Refining an antibody Fv against PA4608

The target is the cyclic diguanosine monophosphate-binding protein PA4608 from Pseudomonas aeruginosa: MSDQHDERRRFHRIAFDADSEILQGERRWEVLLHDVSLHGILVGQPQDWNGDPQRPFEARLYLGLDVLIRMEISLAWARDGLLGFECQHIDLDSISHLRRLVELNLGDEELLERELALLVSAHDD

The starting Fv, with its heavy (H:) and light (L:) chains each numbered sequentially, is: VH: EVTLKESGPALVKPTQTLTLTCTFSGFSFSTGGIGLGWIRQPPGKALEWLANIDVFGYEYYNPSLKNRLTISKDTSKNQVVLTMTNMDPVDTATYYCARVTRLAIEVWGQGTMVTVSS VL: DIQMTQSPSSLSASVGDRVTITCLASEDIEETLAWYQQKPGKAPKLLIYAADNLESGVPSRFSGSGSGTDYTLTISSLQPEDFATYYCQQQQNGRFTFGGGTKVEIK

Here is the predicted structure of the unmutated complex.
């Protein structure tokens, strides 16, 4: 019997090992990105982590020589030396970069277009 | 320990296609923020960047040479390959493989001399 | 595309001199500028990245400065091992451009 029931797969995750930053106000932490999706990111918890879970964060993902993805994120969970963040807002430039990266690495452009359309409609405030 | 080794022909005839291979070790080409690239230097002349490829497969080319260059990666072999078409004697140079980041060219190979002559 | 104009193309100097080399970018490169030293027959060596960050193991007599389009490499007191050719290089958008180089020769 599976212990998972409320984490239905909605979006493809792109697994990368990448240096990234999490920011909150004037605080910043260098983190290792483990995966990124249109819903959020998974990162390794830095040793000096003291982020306020009640306030939003900004993620800056440096995924290529010219690829910066920016997300407004909120902390969803912390366990086993990992931090799971949910995406609250992602700008159009960042979505375009993510689309191109998935297209180049996964080759499923049609699925990606559907997932991006779902994300944009869900986060259109 | 990062190493980069260029391999390919030392002599190419005009109009032929040059293929250079960079074999790397000491790092995984899956870490974000890094790339591999090619730079050349004709004898006694300045450095000229040719092409980069990053871990996500984005390809970057010197615009003045774009129609002649193709860069590709084979991560299963730890290799990056550059092809350059329609070689000419002016393309005689030392060709360097390099590991690059968003901020710098961190590590250079020793380079391989390619002479283009009849 | 971004052009880098490096000056001077060559200079003669004595040990102990302060040496200044400049690079001008054709547009704002947001401090994505690096400096390299190359000795004859050798691959280039990184000195400075992100305009003013000294690479590990590089002597403190080397320094970089600048912003926007204007960048400078300074050697505060030239040493015998510093006679070499120096290159600046920008890397906006994953595309690199080198300056033309500056050959520093003994006077």
């Amino acid at each position: 019997m599976s212990d998972q029931h409320d984490e239905r797969r909605r979006f493809h995750r792109i697994a990368f090992d990448a240096d990234s930053e999490i920011l909150q106000g004037e605080r910043r932490w260098e983190v290792l990105l483990h995966d990124v999706s249109l819903h959020g990111i998974l990162v390794g918890q830095p040793q000096d982590w003291n982020g306020d879970p009640q306030r939003p964060f900004e993620a800056r993902l440096y995924l290529g020589l010219d690829v910066l993805i920016r997300m407004e994120i909120s902390l969803a969970w912390a366990r086993d030396g990992l931090l799971g963040f949910e995406c609250q807002h992602i700008d159009l430039d960042s979505i375009s970069h993510l689309r191109r990266l998935v297209e180049l690495n996964l080759g499923d452009e049609e699925l990606l277009e559907r997932e991006l359309a779902l994300l944009v409609s869900a986060h259109d405030d | 320990e990062v190493t980069l080794k260029e391999s390919g022909p030392a002599l190419v005839k005009p109009t032929q296609t040059l293929t250079l291979t960079c074999t790397f070790s000491g790092f995984s080409f899956s870490t974000g923020g890094i790339g591999l690239g090619w730079i050349r230097q004709p004898p006694g002349k300045a450095l000229e960047w040719l092409a980069n490829i990053d871990v996500f497969g984005y390809e970057y080319y010197n615009p003045s040479l774009k129609n002649r260059l193709t860069i590709s990666k084979d991560t299963s072999k730890n290799q990056v390959v550059l092809t350059m078409t329609n070689m000419d004697p002016v393309d005689t140079a030392t060709y360097y493989c390099a590991r690059v980041t968003r901020l710098a060219i961190e590590v250079w190979g020793q380079g391989t001399m390619v002479t283009v002559s009849s | 595309d971004i052009q880098m104009t490096q000056s001077p193309s060559s200079l003669s100097a004595s040990v102990g001199d302060r040496v200044t080399i400049t690079c001008l970018a054709s547009e704002d490169i947001e401090e994505t500028l690096a400096w390299y030293q190359q000795k004859p027959g050798k691959a280039p060596k990184l000195l400075i990245y992100a305009a003013d960050n000294l690479e590990s193991g590089v002597p403190s007599r080397f320094s970089g400065s600048g912003s926007g389009t204007d960048y400078t490499l300074t050697i505060s007191s030239l040493q015998p091992e510093d006679f070499a050719t120096y290159y600046c290089q920008q890397q906006q958008n994953g595309r690199f451009t080198f300056g033309g180089g500056t050959k520093v020769e003994i006077k």

Every structure and outcome here is a computed prediction, and none has been checked by experiment.

Would H:I34M together with H:Y60M make this Fv better or worse at binding the target? Worse, by prediction. H:I34 in CDR-H1 has no stable contact, but H:Y60 in CDR-H2 rests against target loop residues L65 and D66. Losing that ring may matter, though the variant cannot be placed reliably and neither mutation can be blamed alone. The starting design remains the current lead.

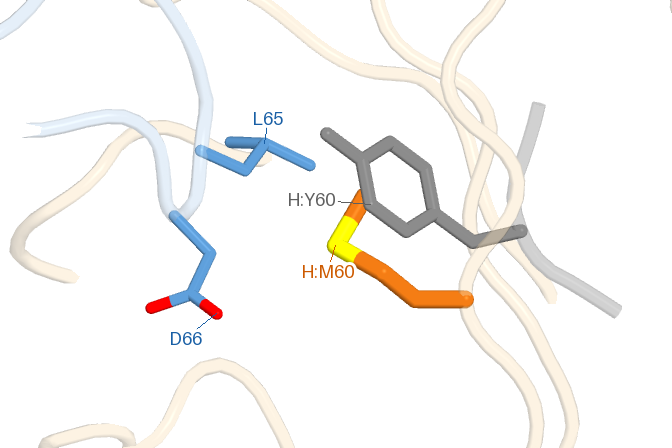
H:Y60M is shown beside target L65 and D66, with the old side chain gray, the new one orange and the target's residues blue. The close-ups each come from a single predicted structure, whose polar contacts are dashed; only those that persist from model to model count as bonds in the text.

Is the pair H:T31Y and H:G33I a gain, a loss or neutral for binding? It is a predicted loss and is dropped. Both original CDR-H1 residues only graze the target, H:T31 at D17 and H:G33 at Y62, L63 and G64. Bulkier side chains may not fit here, but the variant's position is too uncertain to tell.

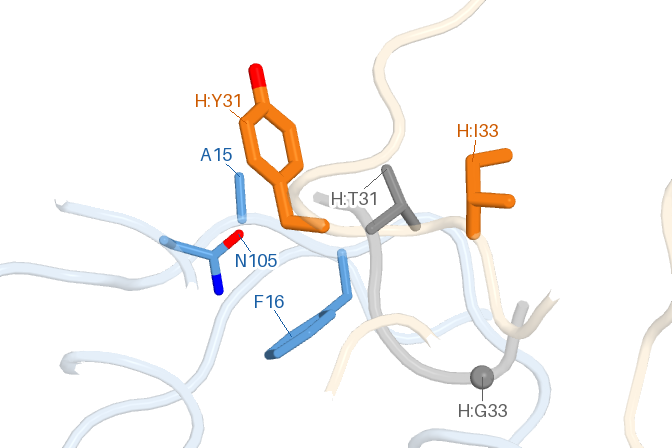
H:T31Y and H:G33I appear with target A15, F16 and N105, the old binder laid onto the new pose.

Do H:F56M and H:V100F improve binding? No, predicted binding stays about the same, and neither is kept. In CDR-H2, the methionine preserves the phenylalanine's contacts with target L63 and L101 and adds V67, while its backbone and that of H:G57 hydrogen-bond to target R100. In CDR-H3, H:F100 meets target L65 just as valine does. Other contacts come and go, and exchanging these hydrophobic side chains seems to be an even trade.

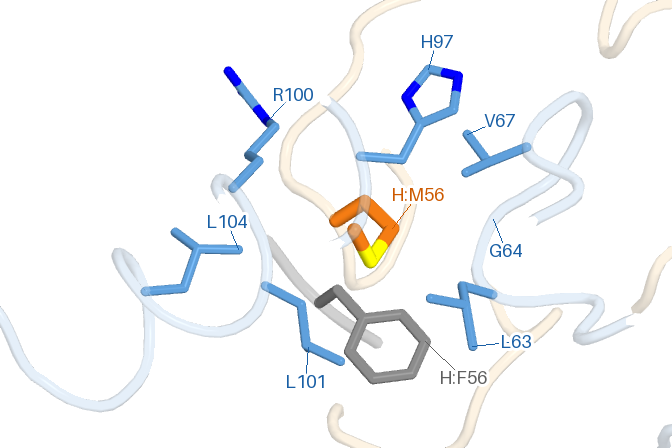
H:F56M is shown among target residues including L63, V67, R100 and L101.

Do H:F56Y and H:V100I loosen the hold on the target? No, the modelled hold is about the same, and the current lead stands. The tyrosine keeps target L63, exchanges L101 for F16 and G64, and makes a backbone hydrogen bond to N105. H:I100 still lies against target L65. H:E59 gains a salt bridge to target R100, perhaps offset by lost contacts with target Y62 and D66.

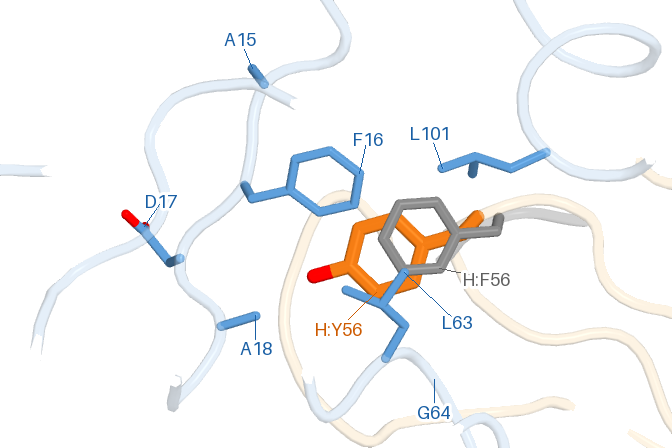
H:F56Y is shown with target residues including F16, L63, G64 and L101.

Might H:L103R with L:N93G make a weaker binder? In fact it is predicted to be slightly stronger, and it becomes the current lead. Position H:103 in CDR-H3 has no lasting contact before or after, and the glycine in CDR-L3 gives up most of the asparagine's contact with target D66. Elsewhere, H:Y60 gains a hydrogen bond to the backbone of target L65, and H:R102 settles against that same leucine. The benefit may therefore be indirect, and it cannot be assigned to either mutation.

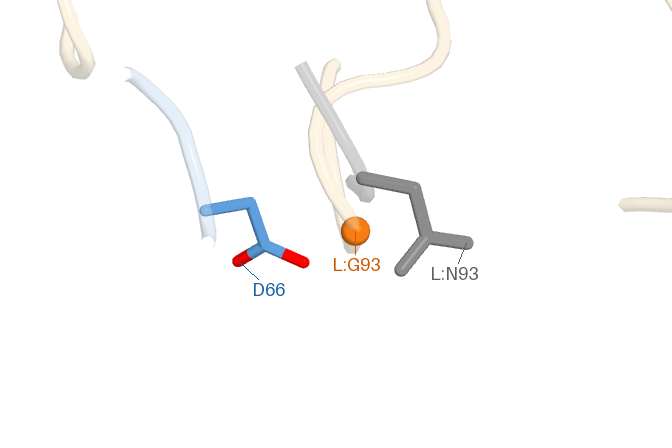
L:N93G is shown with target D66.

Would H:F56L plus H:G57L make binding worse or better? Far better, the prediction says, and both join the current lead. H:L56 keeps target L63 and L101 and trades F16 and G64 for V67. H:L57 sits against target L104, which the glycine only skims. Both backbones hydrogen-bond to target R100. Nearby, H:G33 forms a backbone hydrogen bond with target L63, and H:V55 meets target F16.

The leucines plausibly suit the hydrophobic helix surface formed by target L101 and L104. Similar bonds to R100 appear in the H:F56M variant without a net gain, so the added nonpolar contact may matter more, although this step does not separate the two mutations.

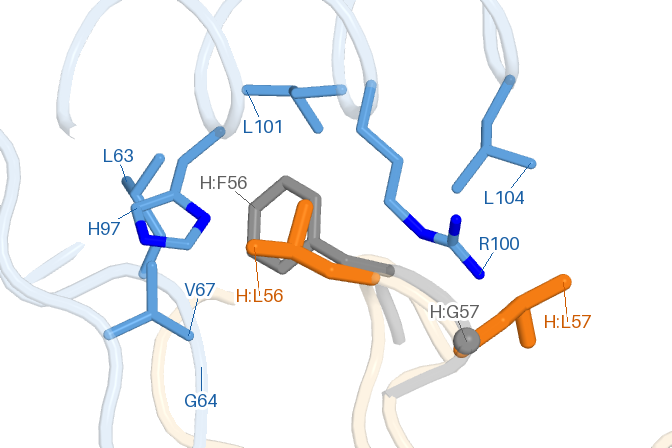
H:F56L and H:G57L appear with target residues including V67, R100, L101 and L104, the old binder laid onto the new pose.

Does H:G32Y count as a gain, a loss or neutral? It is a computed loss, so the glycine stays. H:G32 pairs its backbone with that of target D17. The tyrosine instead reaches target L33, H34, D35, V36, L63 and L101 and hydrogen-bonds to D35. Despite a new salt bridge from H:R102 to target D19, the links from H:G33 to target L63, H:V55 to F16 and H:L57 to R100 disappear. The ring seems to win its contacts by disturbing the surrounding fit.

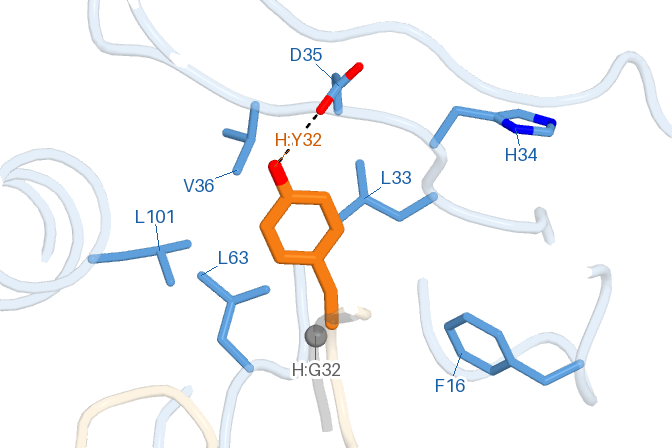
H:G32Y appears with target residues including L33, H34, D35 and V36, the old binder laid onto the new pose.

Do H:D54Q and H:Y58E help the Fv bind? No, predicted binding is far worse, and both are discarded. The glutamine retains the aspartate's contact and hydrogen bond with target L65 but loses G64. H:Y58 lies against target V67, H97 and R100 and hydrogen-bonds to H97, whereas the glutamate touches L104 instead. The binder shifts, and H:L56 loses target V67 and R100. Removing a ring that spans a target strand and helix is a likely cost, though the longer side chain at H:54 may contribute.

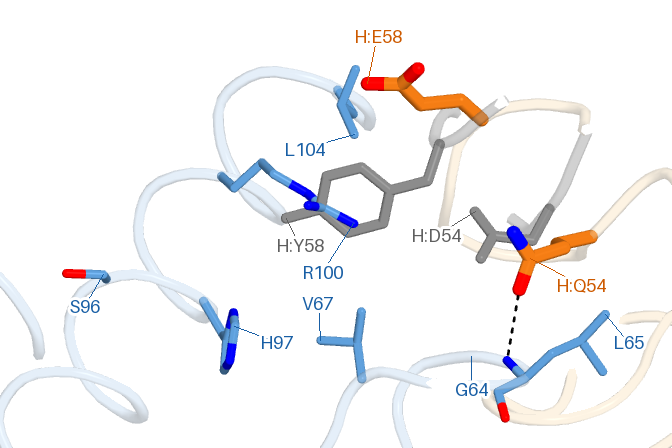
H:D54Q and H:Y58E are shown with target residues including G64, L65, V67, H97 and L104.

Does H:Y58D with L:G93K reduce the binder's hold? Yes, the modelled hold is reduced, and the current lead is unchanged. The aspartate forms a salt bridge with target R100, and the lysine leans on target D66, which glycine hardly reaches. However, the tyrosine's contacts with target V67 and H97 vanish, as do the backbone bonds of H:G32 and H:G33. Matching charges apparently cannot replace the aromatic ring, though again two mutations share the result.

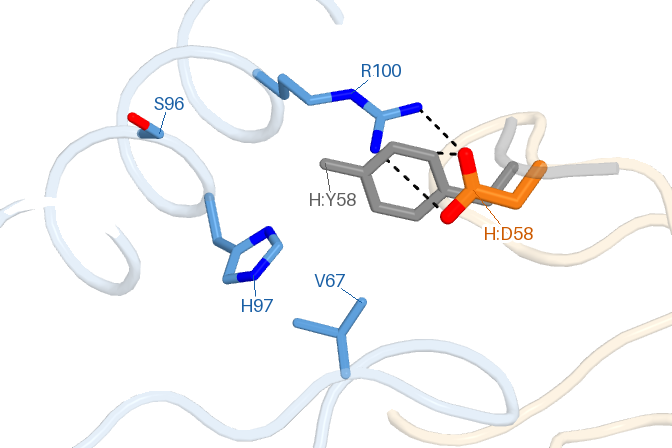
H:Y58D is shown with target V67, S96, H97 and R100.

Might L:E31G make this a weaker binder? It is predicted to be about equivalent, and is not carried forward. Neither residue at this CDR-L1 position makes a stable target contact, which fits the result. H:L57 does lose its contact with target L104 at no evident cost, a caution against resting too much on any one contact.

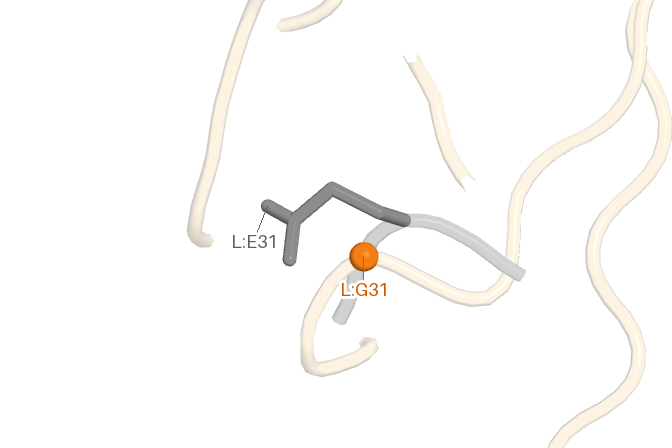
L:E31G is shown with no target residue close enough to draw.

Would H:I34M combined with H:L57G leave binding better or worse? Worse, as modelled, so both are left behind. Isoleucine and methionine at H:34 alike only brush target L65. Restoring glycine at H:57 removes the contact with target L104 and the backbone bond to R100, and neighboring H:L56 loses target R100 and L101. This suggests that H:L57 helps seat the whole CDR-H2 loop, although H:I34M, also present in an earlier losing pair, may carry its own penalty.

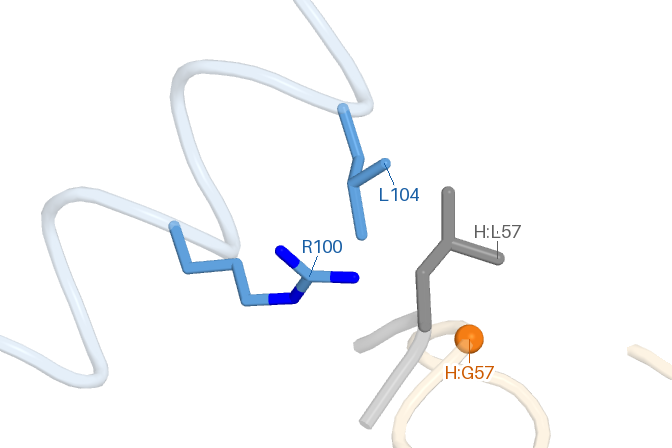
H:L57G is shown with target R100 and L104.

Is L:G93H best described as a gain, a loss or neutral? Neutral, by prediction, and the glycine is retained. Histidine turns a glancing contact with target D66 into a close one with a hydrogen bond. Meanwhile H:L57 and H:Y58 lose interactions with target R100, and H:R102 leaves target L65, which may cancel the benefit.

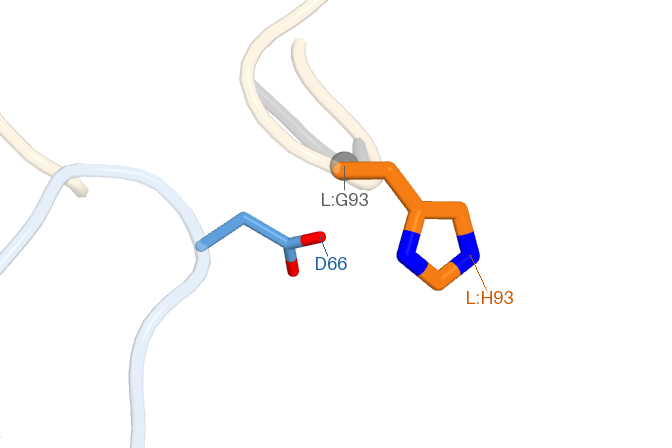
L:G93H is shown with target D66.

Does H:V55S strengthen binding? No, computed binding stays about the same, and the current lead keeps its valine. That CDR-H2 side chain rests on target F16, while the smaller, polar serine just grazes target G64 and L104. H:G32 and H:G33 lose their backbone bonds, but H:T31 picks up target F16 and hydrogen-bonds to A15, so CDR-H1 may compensate.

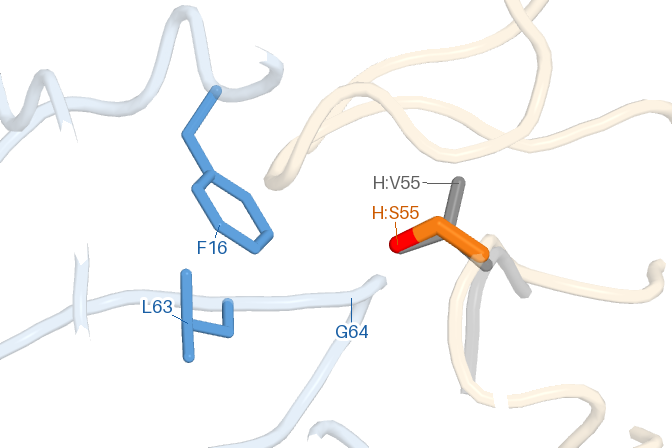
H:V55S is shown with target F16, L63 and G64.

Does H:S30N weaken the hold on the target? No, the predicted hold becomes slightly firmer, and the mutation is kept. This CDR-H1 serine lightly touches target F16, and the asparagine lightly touches F16 and D17. Such faint contacts do not explain the gain.

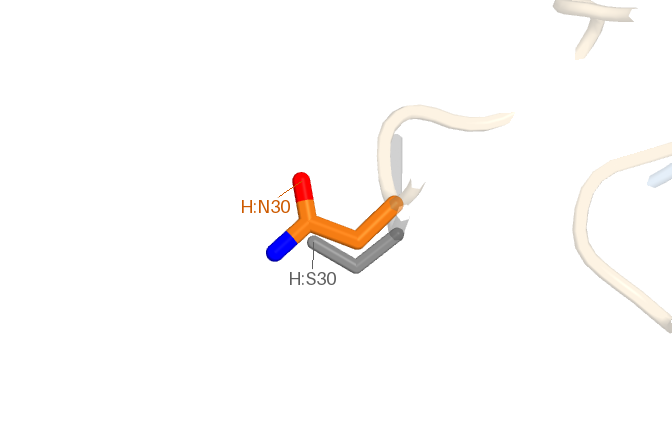
H:S30N is shown with no target residue near enough to draw.

The best design overall carries H:S30N, H:F56L, H:G57L, H:L103R and L:N93G. It is predicted to bind far better than the start, with moderate confidence in the modelled interface. Its sequence is: VH: EVTLKESGPALVKPTQTLTLTCTFSGFSFNTGGIGLGWIRQPPGKALEWLANIDVLLYEYYNPSLKNRLTISKDTSKNQVVLTMTNMDPVDTATYYCARVTRRAIEVWGQGTMVTVSS VL: DIQMTQSPSSLSASVGDRVTITCLASEDIEETLAWYQQKPGKAPKLLIYAADNLESGVPSRFSGSGSGTDYTLTISSLQPEDFATYYCQQQQGGRFTFGGGTKVEIK

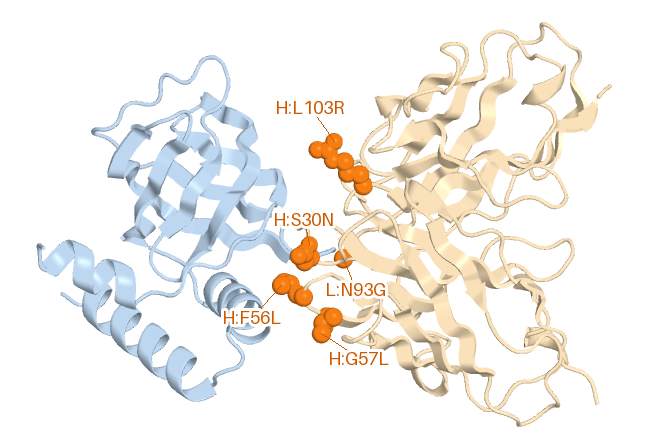
The whole final complex is shown with the target pale blue, the binder pale orange and the side chains that differ from the start as orange spheres.

Against this target, the predictions favor an interface centered on CDR-H2. They favor leucines at H:56 and H:57 as a pair, covering target V67, L101 and L104, and a tyrosine at H:58 against target V67, H97 and R100. Target L65 is surrounded by H:N52, H:D54, H:Y60, H:R102 and a hydrophobic residue at H:100, where valine, isoleucine and phenylalanine all appear acceptable. Glycines at H:32 and H:33 let the backbone approach target D17 and L63, while H:55, L:31 and L:93 tolerate some change.

The predictions disfavor variants that put bulk at H:32 or H:33, replace H:Y58 with an acid or H:Y60 with methionine, or return H:57 to glycine, though most of that evidence comes from paired mutations. They also give no automatic reward for a new salt bridge or hydrogen bond when the surrounding fit is lost.